# Recognition of a DUF4440 protein by a nanobody

Target, a DUF4440 domain-containing protein from Alphaproteobacteria: MRSTGARDHEELKRLNARINDAENRGDRVFLAAVLAPKFAFQRADPERTVDDAGTFLQKVAPGGERTIRVLKPIQLFNDRALVQCIVTQGGRDYHNLRLFVRRDEEWKLLAWANEPH

Starting nanobody, numbered sequentially along the chain: QVQLVESGGGLVQAGGSLKVSCAASGRLSDFDLIAWFRQAPGKEREFVSGIIYGTYKHYADSVKGRFTISRDNTKNTVSLQMDSLKPEDTAVYYCAALVYLSLGFLKSEGLDYWGQGTQVTVSS

Folding the sequences together gives this model.
């Protein structure tokens, strides 16, 4: 049974909240499981550093009280989804763009970019 | 069908070192995870170490700092270098693989393929 658009929207919203909580707890196990193969995270630094899965997971640490607001609309393209969210940490807002892919019936995070807002 | 074959087990005195290796019949890049588990007599299999997406190395707390997992693309093997061995490290060591990474990868129930195991015995 293929998921409907409404179910995918709910699932992606819930998944992004779980990612936020895992970052706050430093839960590298959950975060490793949610990443897709060839995951890339482009940071907004002047060199436009791109972290792979290993580098991203090494930087995960408990602390920080991140809150997240998933922006509408979530753009669905069959087995791909583009999610924008605002993450607030330490009084600063970060705009996040996340590309998810469906793999073995689960949404996985393939690509991520963020910037201060 | 994937075959995993462990080698390199043996008897070693406490404080010594040993290296176990796992050869895979398929390409290592076909697996999201290749991992080592171990099972001591009377105990459940437990996760020891794994390589995720060929790059991120994860270790159980009990072995962190003493064990090193590595991948040899030329030989298509994953190895576990075990230093500062203790009698409690005595176990059958299993190579395991998972095609699609899921949250259950730290538990033996979550893995797709298993080797037959190699015995590591650490005497006091």
């Amino acid at each position: 049974m293929r998921s409907t658009g409404a179910r995918d929207h709910e699932e992606l919203k819930r998944l992004n909240a779980r990612i936020n909580d895992a970052e706050n707890r430093g839960d590298r196990v959950f975060l490793a499981a949610v990443l897709a193969p060839k995951f890339a995270f482009q940071r907004a630094d002047p060199e436009r550093t791109v972290d792979d899965a290993g580098t991203f997971l090494q930087k995960v640490a408990p602390g920080g009280e991140r809150t997240i607001r998933v922006l509408k609309p979530i753009q669905l393209f069959n087995d791909r989804a583009l999610v924008q969210c605002i993450v607030t940490q330490g009084g600063r807002d970060y705009h996040n763009l996340r590309l998810f892919v469906r793999r073995d019936e689960e949404w996985k995070l393939l690509a991520w970019a963020n910037e201060p807002h | 069908q994937v075959q995993l074959v462990e080698s390199g087990g043996g008897l070693v005195q406490a404080g010594g070192s040993l290296k176990v290796s796992c050869a895979a019949s398929g390409r290592l890049s076909d697996f999201d995870l290749i991992a080592w588990f171990r099972q001591a007599p009377g105990k459940e299999r437990e996760f020891v170490s794994g390589i995720i997406y060929g790059t991120y190395k994860h270790y159980a707390d009990s072995v962190k700092g003493r064990f090193t997992i590595s991948r040899d693309n030329t030989k298509n093997t994953v190895s576990l270098q075990m230093d500062s061995l203790k009698p409690e490290d005595t176990a059958v060591y299993y190579c395991a693989a998972l095609v699609y990474l899921s949250l259950g990868f730290l538990k033996s129930e979550g893995l797709d393929y298993w080797g037959q195991g190699t015995q590591v015995t650490v005497s006091s």

All structures and binding outcomes are computational estimates, and none has been measured.

## Around target Arg103 and Ala33

In the first step, with p.Asp32Ser/p.Tyr53His/p.Tyr100Glu in place, the binder plausibly binds better, according to the model. Binder Asp32 gives up its salt bridge to target Arg103, and Ser32 only grazes target Pro37. Binder Glu100 takes over the bridge, which tyrosine cannot form, although it lies near the like charge of target Asp104. At binder position 53, the hydrogen bond shifts from the backbone of target Leu35 to that of Ala32, while binder Leu101 and Phe105 gain contact with target Ala32 and Ala33, respectively. The mutations share the credit, and the variant becomes the parent sequence.

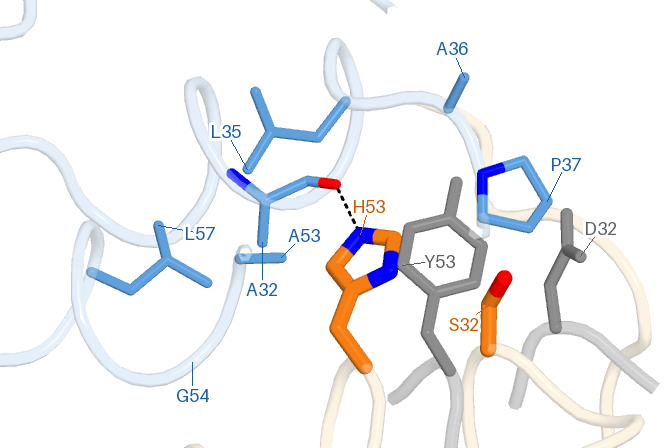
Binder p.Tyr53His and p.Asp32Ser near target Ala32, Leu35 and Pro37, with old side chains gray, new ones orange and target residues blue. Throughout, dashed lines are the polar contacts of just the one model drawn; the description keeps to bonds found in a majority of the models.

Next, p.Ser102Ile/p.Leu103Val is predicted to be strongly unfavorable for binding. In the parent sequence, Ser102 brushes target Ala33, Glu106 and Lys108, and Leu103 rests on target Phe30. The variant cannot be placed reliably. Isoleucine may suit the charged neighbors poorly, or valine may fall short of the aromatic ring. The parent sequence stays.

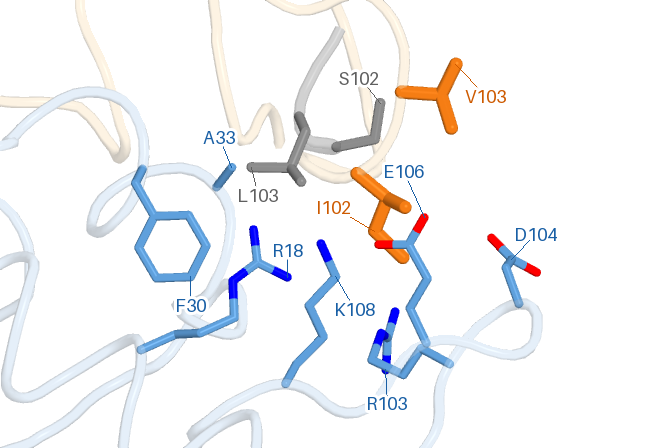
Binder p.Leu103Val and p.Ser102Ile, overlaid on the parent pose, near target Phe30, Ala33 and Glu106.

## CDR1 and CDR2

The p.Ser32Ile/p.Ile52Tyr mutations severely compromise predicted affinity and are dropped. Binder Ser32 makes only glancing contact with target Pro37, as does Ile52 with target Ala32 and Leu57. Both replacements add bulk, so crowding is conceivable, but the model finds no dependable arrangement in which to check it.

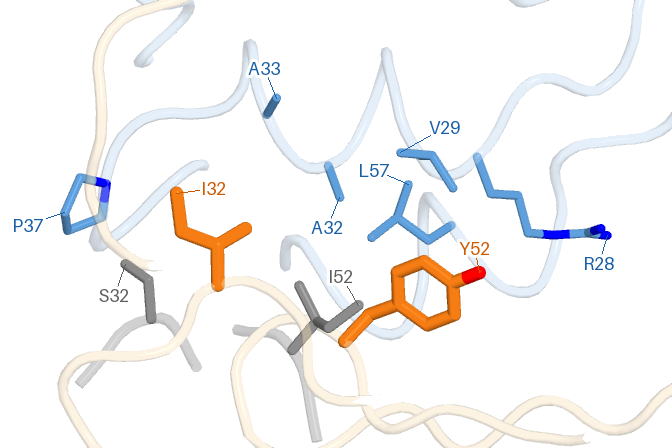
Binder p.Ile52Tyr and p.Ser32Ile near target Ala32, Pro37 and Leu57.

The binder is then changed by p.Ser32Asn/p.Tyr56Ala. What follows is a large predicted impairment, with an uncertain binding mode, and the pair is discarded. Binder Tyr56 lies against target Arg28 and Leu57, a surface that a methyl group is unlikely to cover. Asn32, beside target Pro37, may also contribute.

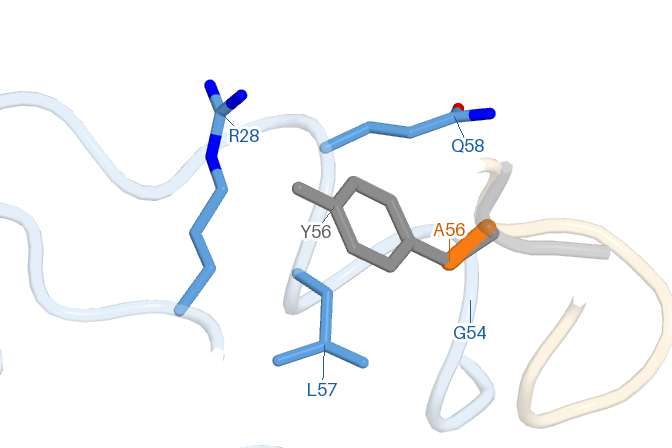
Binder p.Tyr56Ala, overlaid on the parent pose, near target Arg28 and Leu57.

By prediction, p.His53Gly/p.Thr55Ser/p.Tyr56Phe/p.Val99Arg leaves the binder holding far less tightly, with no settled orientation. Glycine removes the binder's His53 ring, which bonds to the target Ala32 backbone, and Phe56 lacks tyrosine's hydroxyl. Binder Thr55 and Val99 touch the target only lightly, but Arg99 brings bulk and charge near target Pro37. The causes are inseparable, and the parent sequence stands.

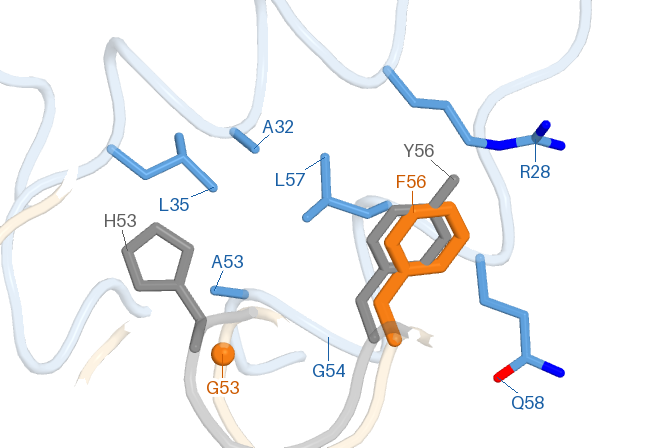
Binder p.Tyr56Phe and p.His53Gly near target Arg28, Ala32, Leu35 and Leu57.

## The contact face of CDR3 and its neighbors

Incorporating p.Ile52Val/p.Glu100Ala/p.Leu103Ile/p.Leu106Asp is expected to reduce affinity sharply, and none is retained. Binder Ala100 cannot pair with target Arg103, and Asp106 puts a charge where leucine meets target Val29. These seem likelier causes than the conservative changes at binder positions 52 and 103, although the complex is too uncertain to tell.

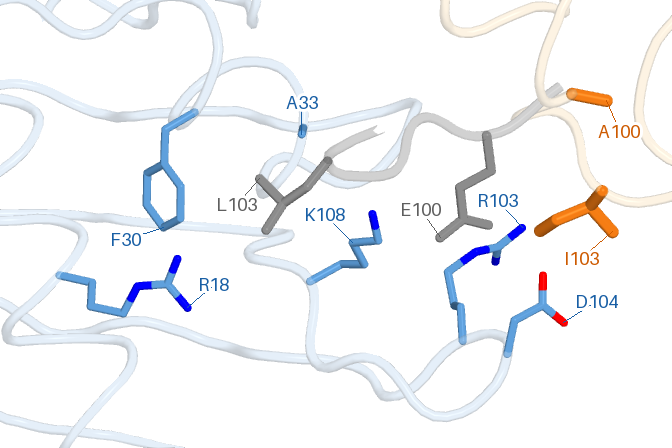
Binder p.Glu100Ala and p.Leu103Ile, overlaid on the parent pose, near target Phe30 and Arg103.

With p.Ser102Gln/p.Phe105Trp, the binder is predicted to bind far worse and has no well-defined position. Binder Phe105 sits on target Val29 and Ala33, small helical side chains that may not accommodate a larger indole. Gln102 keeps serine's polarity but also needs more room. The parent sequence is kept.

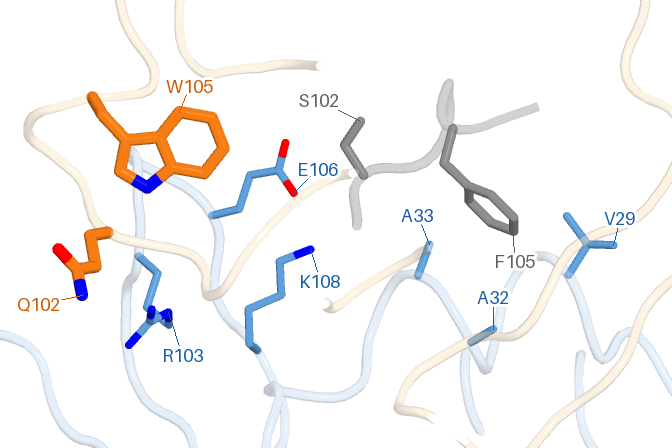
Binder p.Phe105Trp and p.Ser102Gln, overlaid on the parent pose, near target Val29, Ala33 and Glu106.

The pair p.Glu100Asp/p.Ser102Asp is computed to be highly unfavorable and is set aside. Binder Asp100 keeps its charge but has less reach toward target Arg103, while Asp102 adds an acid near target Glu106. Poor bridge geometry and repulsion are both possible, but no trustworthy complex emerges to distinguish them.

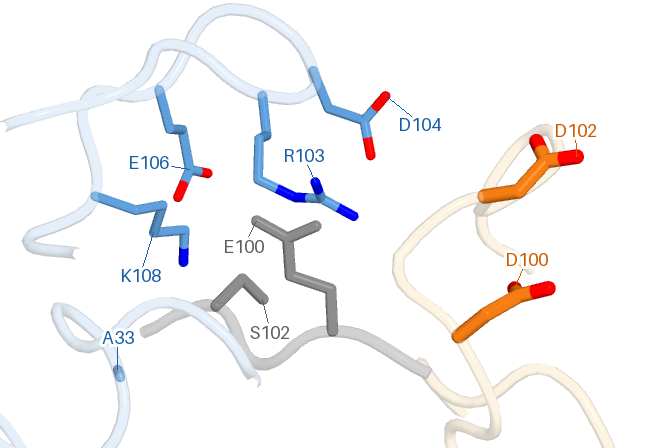
Binder p.Glu100Asp and p.Ser102Asp, overlaid on the parent pose, near target Arg103, Asp104 and Glu106.

The p.Tyr56Leu/p.His58Ile/p.Ser102Trp/p.Leu106Thr mutations greatly weaken predicted affinity, leaving the placement unresolved. Binder His58 and Leu106 both contact target Val29, so this patch is reshaped from two sides. Meanwhile, binder position 56 loses its ring beside target Arg28, and 102 gains a very large one. The set is not carried forward.

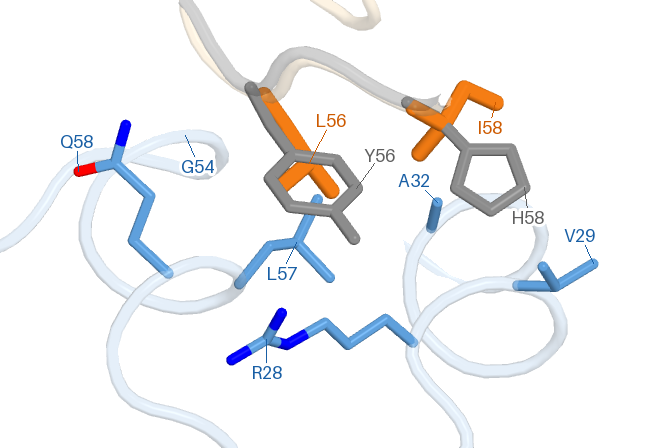
Binder p.Tyr56Leu and p.His58Ile, overlaid on the parent pose, near target Arg28, Val29 and Leu57.

The next change is p.Ile52Val/p.Leu101Phe/p.Ser102Asp, and a severe predicted impairment follows. Binder Leu101 nestles against target Ala32 and Ala33 while its backbone hydrogen-bonds to target Lys108. Phenylalanine could disturb that geometry, but Val52 and Asp102 have each appeared in other poorly ranked variants. No convincing complex is found, and the parent sequence remains.

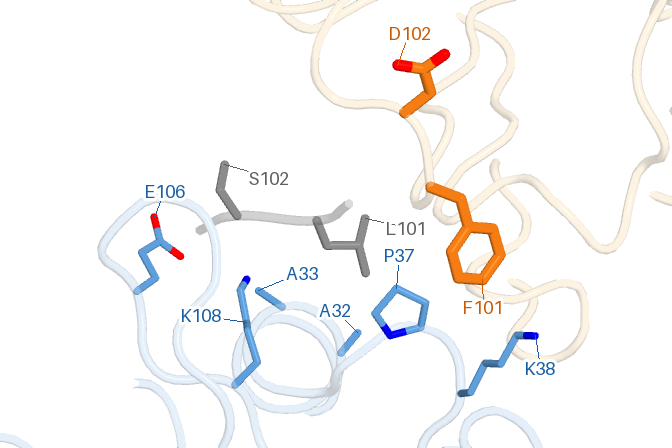
Binder p.Leu101Phe and p.Ser102Asp, overlaid on the parent pose, near target Ala32, Ala33 and Lys108.

In the model, p.His53Phe/p.Ser102Ala/p.Leu106Trp leaves the binder attached much less tightly, in no definite orientation. Binder Phe53 has no side-chain donor for the target Ala32 backbone, Ala102 loses a hydroxyl, and Trp106 may be too large beside target Val29. These mutations are dropped.

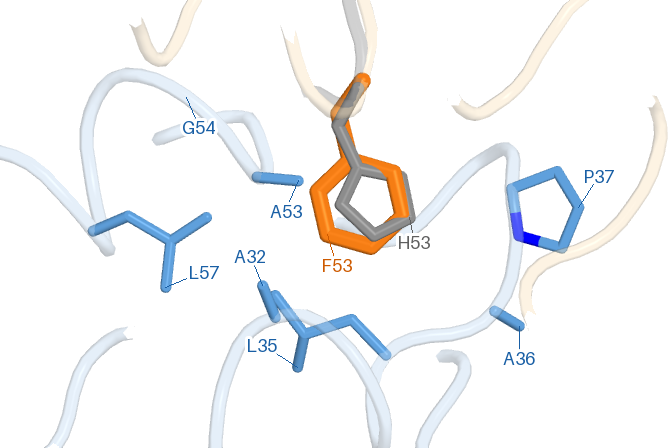
Binder p.His53Phe, overlaid on the parent pose, near target Ala32, Leu35 and Ala53.

Incorporating p.Ser32Asp/p.Ser102Asn/p.Phe105Lys is expected to cut affinity steeply, so the parent sequence continues. Binder Lys105 brings a charge to the nonpolar target Val29 and Ala33, and Asn102 enlarges a lightly contacting residue. The restored Asp32 might compete with binder Glu100 for target Arg103, but the new contacts cannot be modelled with confidence.

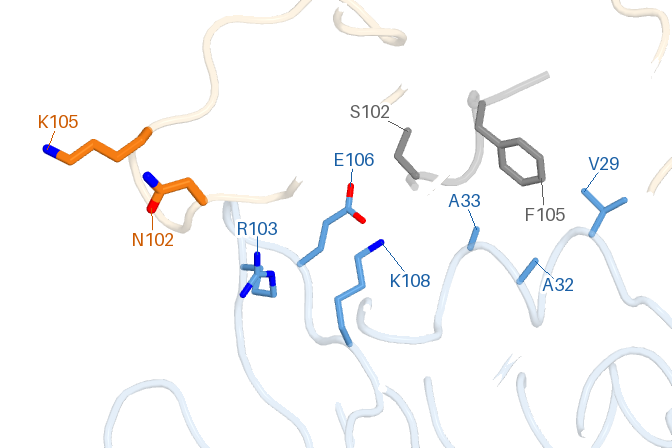
Binder p.Ser102Asn and p.Phe105Lys, overlaid on the parent pose, near target Val29, Ala33 and Glu106.

## The flanks of CDR3

With p.Lys107Arg/p.Gly110Lys, the binder is predicted to bind far better, and this becomes the parent sequence. Neither position touches the target consistently, before or after. Elsewhere, binder Tyr56 gains a hydrogen bond to target Arg28, and Phe105 reaches target Ala32. Replacing a flexible glycine may steady the loop, but direct contacts do not explain the gain.

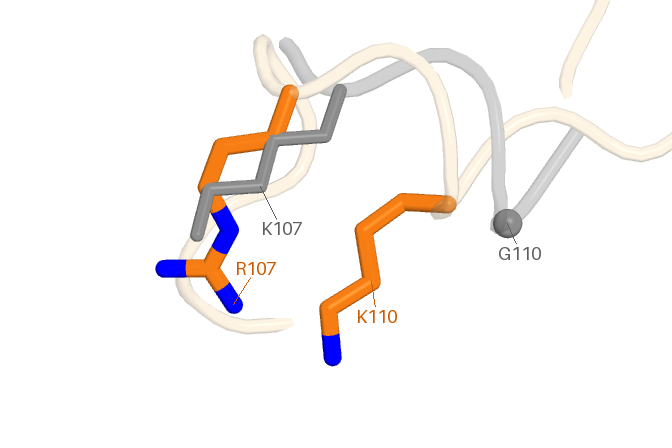
Binder p.Lys107Arg and p.Gly110Lys, with no target residue close enough to be drawn.

The set p.Thr55Ser/p.Leu98Lys/p.Ser108Ala/p.Leu111Gln is computed to be favorable and is carried forward. Binder Ser55 skims target Gly54, as threonine does, and now also target Thr55. The other positions make no lasting contact, and binder Leu101 loses its contact with target Ala33. Exchanging leucines for polar residues might suit the loop's surroundings, but the interface offers no clear explanation.

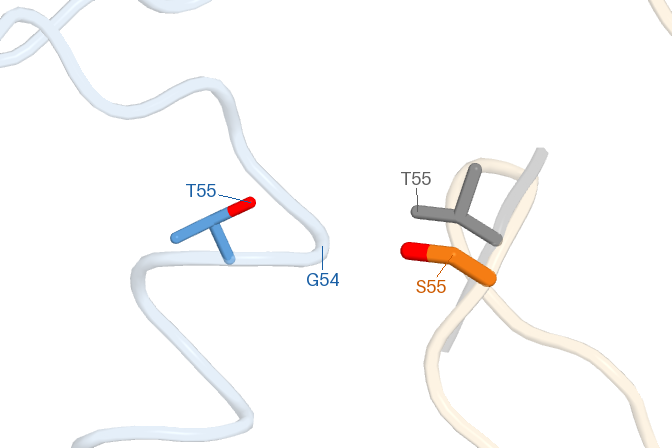
Binder p.Thr55Ser near target Gly54 and Thr55.

## Facing the target helices

The p.His53Tyr/p.Glu100Tyr/p.Phe105Pro mutations compromise predicted affinity and are not adopted. Binder Tyr53 keeps the hydrogen bond to the target Ala32 backbone, adds one to Leu35, and spreads onto target Pro37 and Leu57. However, binder Tyr100 touches target Arg103 without a salt bridge, and Pro105 loses target Ala32. These losses, or proline's constraint on the loop, may outweigh the broader contact.

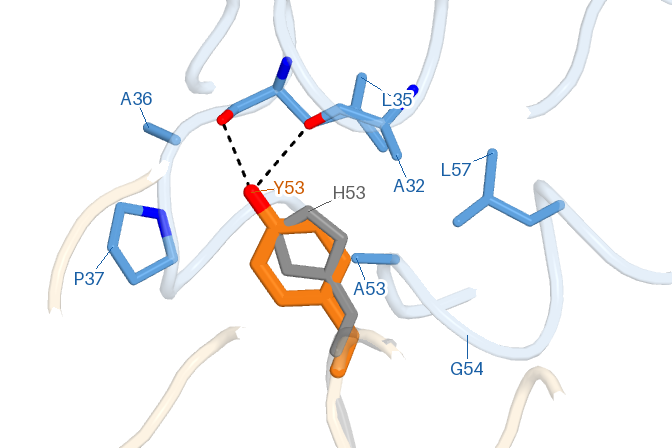
Binder p.His53Tyr near target Ala32, Leu35, Pro37 and Leu57.

The binder is changed by p.Tyr56Gly/p.His58Tyr, with a large predicted impairment that leaves the parent sequence in place. Binder Tyr58 meets target Val29 just as histidine does. Gly56, however, gives up tyrosine's contacts with target Arg28, Leu57 and Gln58, and merely grazes target Gly54. The missing ring is the likelier cause, although it is not tested alone.

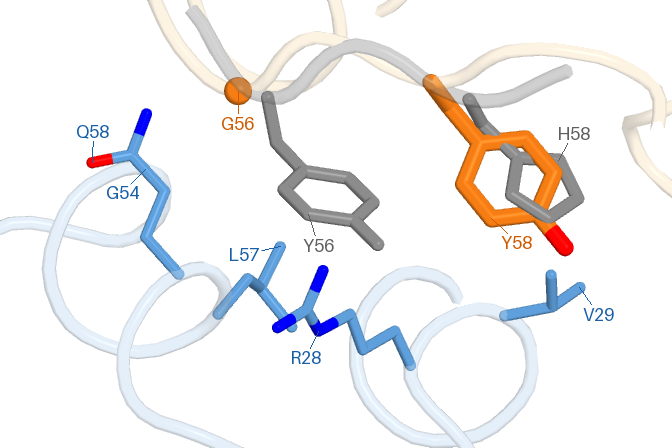
Binder p.Tyr56Gly and p.His58Tyr near target Arg28, Val29, Leu57 and Gln58.

According to the prediction, p.Ile52Val/p.Ser55Ala/p.Ser102Gly/p.Leu106Arg leaves the binder bound less tightly, and the set is dropped. Binder Ala55 settles on target Gly54 and His53 reaches target Leu57, but Val52 loses its light touch on that leucine and Tyr56 loses target Gln58. Binder Gly102 keeps serine's slight contacts, and Arg106 still meets target Val29. Added flexibility, or charge beside a nonpolar patch, may account for the decline.

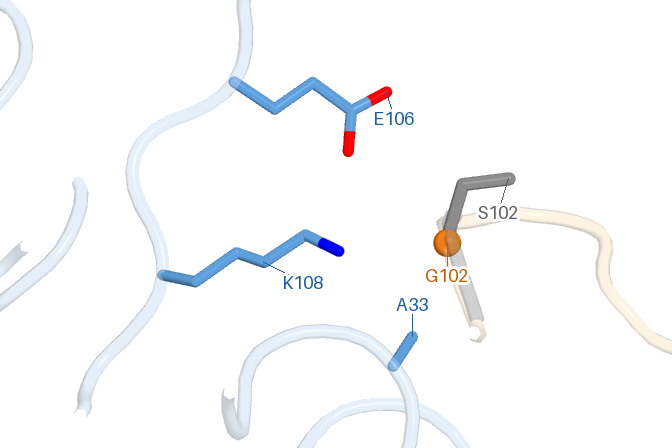
Binder p.Ser102Gly near target Ala33, Glu106 and Lys108.

## What the target asks of a binder

The best design combines the mutations of steps 1, 13 and 14. It has a confidently modelled interface and is predicted to bind far better than the starting nanobody.

Final sequence: QVQLVESGGGLVQAGGSLKVSCAASGRLSDFSLIAWFRQAPGKEREFVSGIIHGSYKHYADSVKGRFTISRDNTKNTVSLQMDSLKPEDTAVYYCAAKVELSLGFLRAEKQDYWGQGTQVTVSS

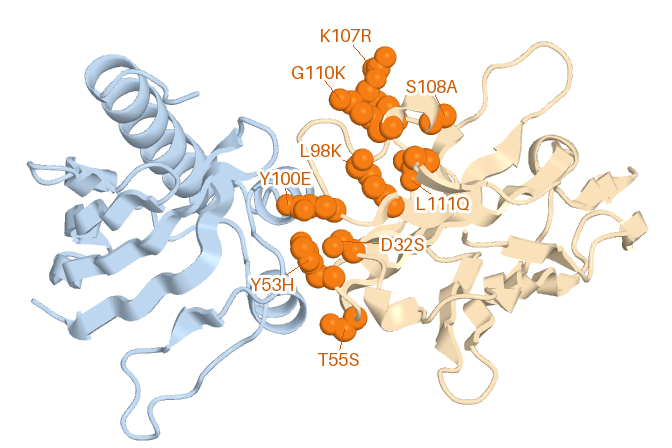
The whole final complex, with the target pale blue, the binder pale orange and side chains that differ from the start as orange spheres.

The predictions favor nonpolar cover for the target helix bearing Val29, Phe30, Ala32 and Ala33, supplied by binder Leu101, Leu103, Phe105 and Leu106, with His58 alongside. They favor tyrosine at binder position 56, against target Arg28, Leu57 and Gln58. Polar anchors complete the site: binder His53 bonds to the target Ala32 backbone, the binder Leu101 backbone to target Lys108, and binder Glu100 pairs with target Arg103. Away from the contact face, the favored design carries binder Lys98, Arg107, Ala108, Lys110 and Gln111, whose effects are presumably indirect.

The predictions argue against removing the binder's Tyr56 ring, shortening or neutralizing Glu100, placing charge or tryptophan at binder positions 105 and 106, and replacing Ser32 or Ser102. Since every step changes several residues, these preferences are inferred from combinations, and no single mutation's effect is isolated.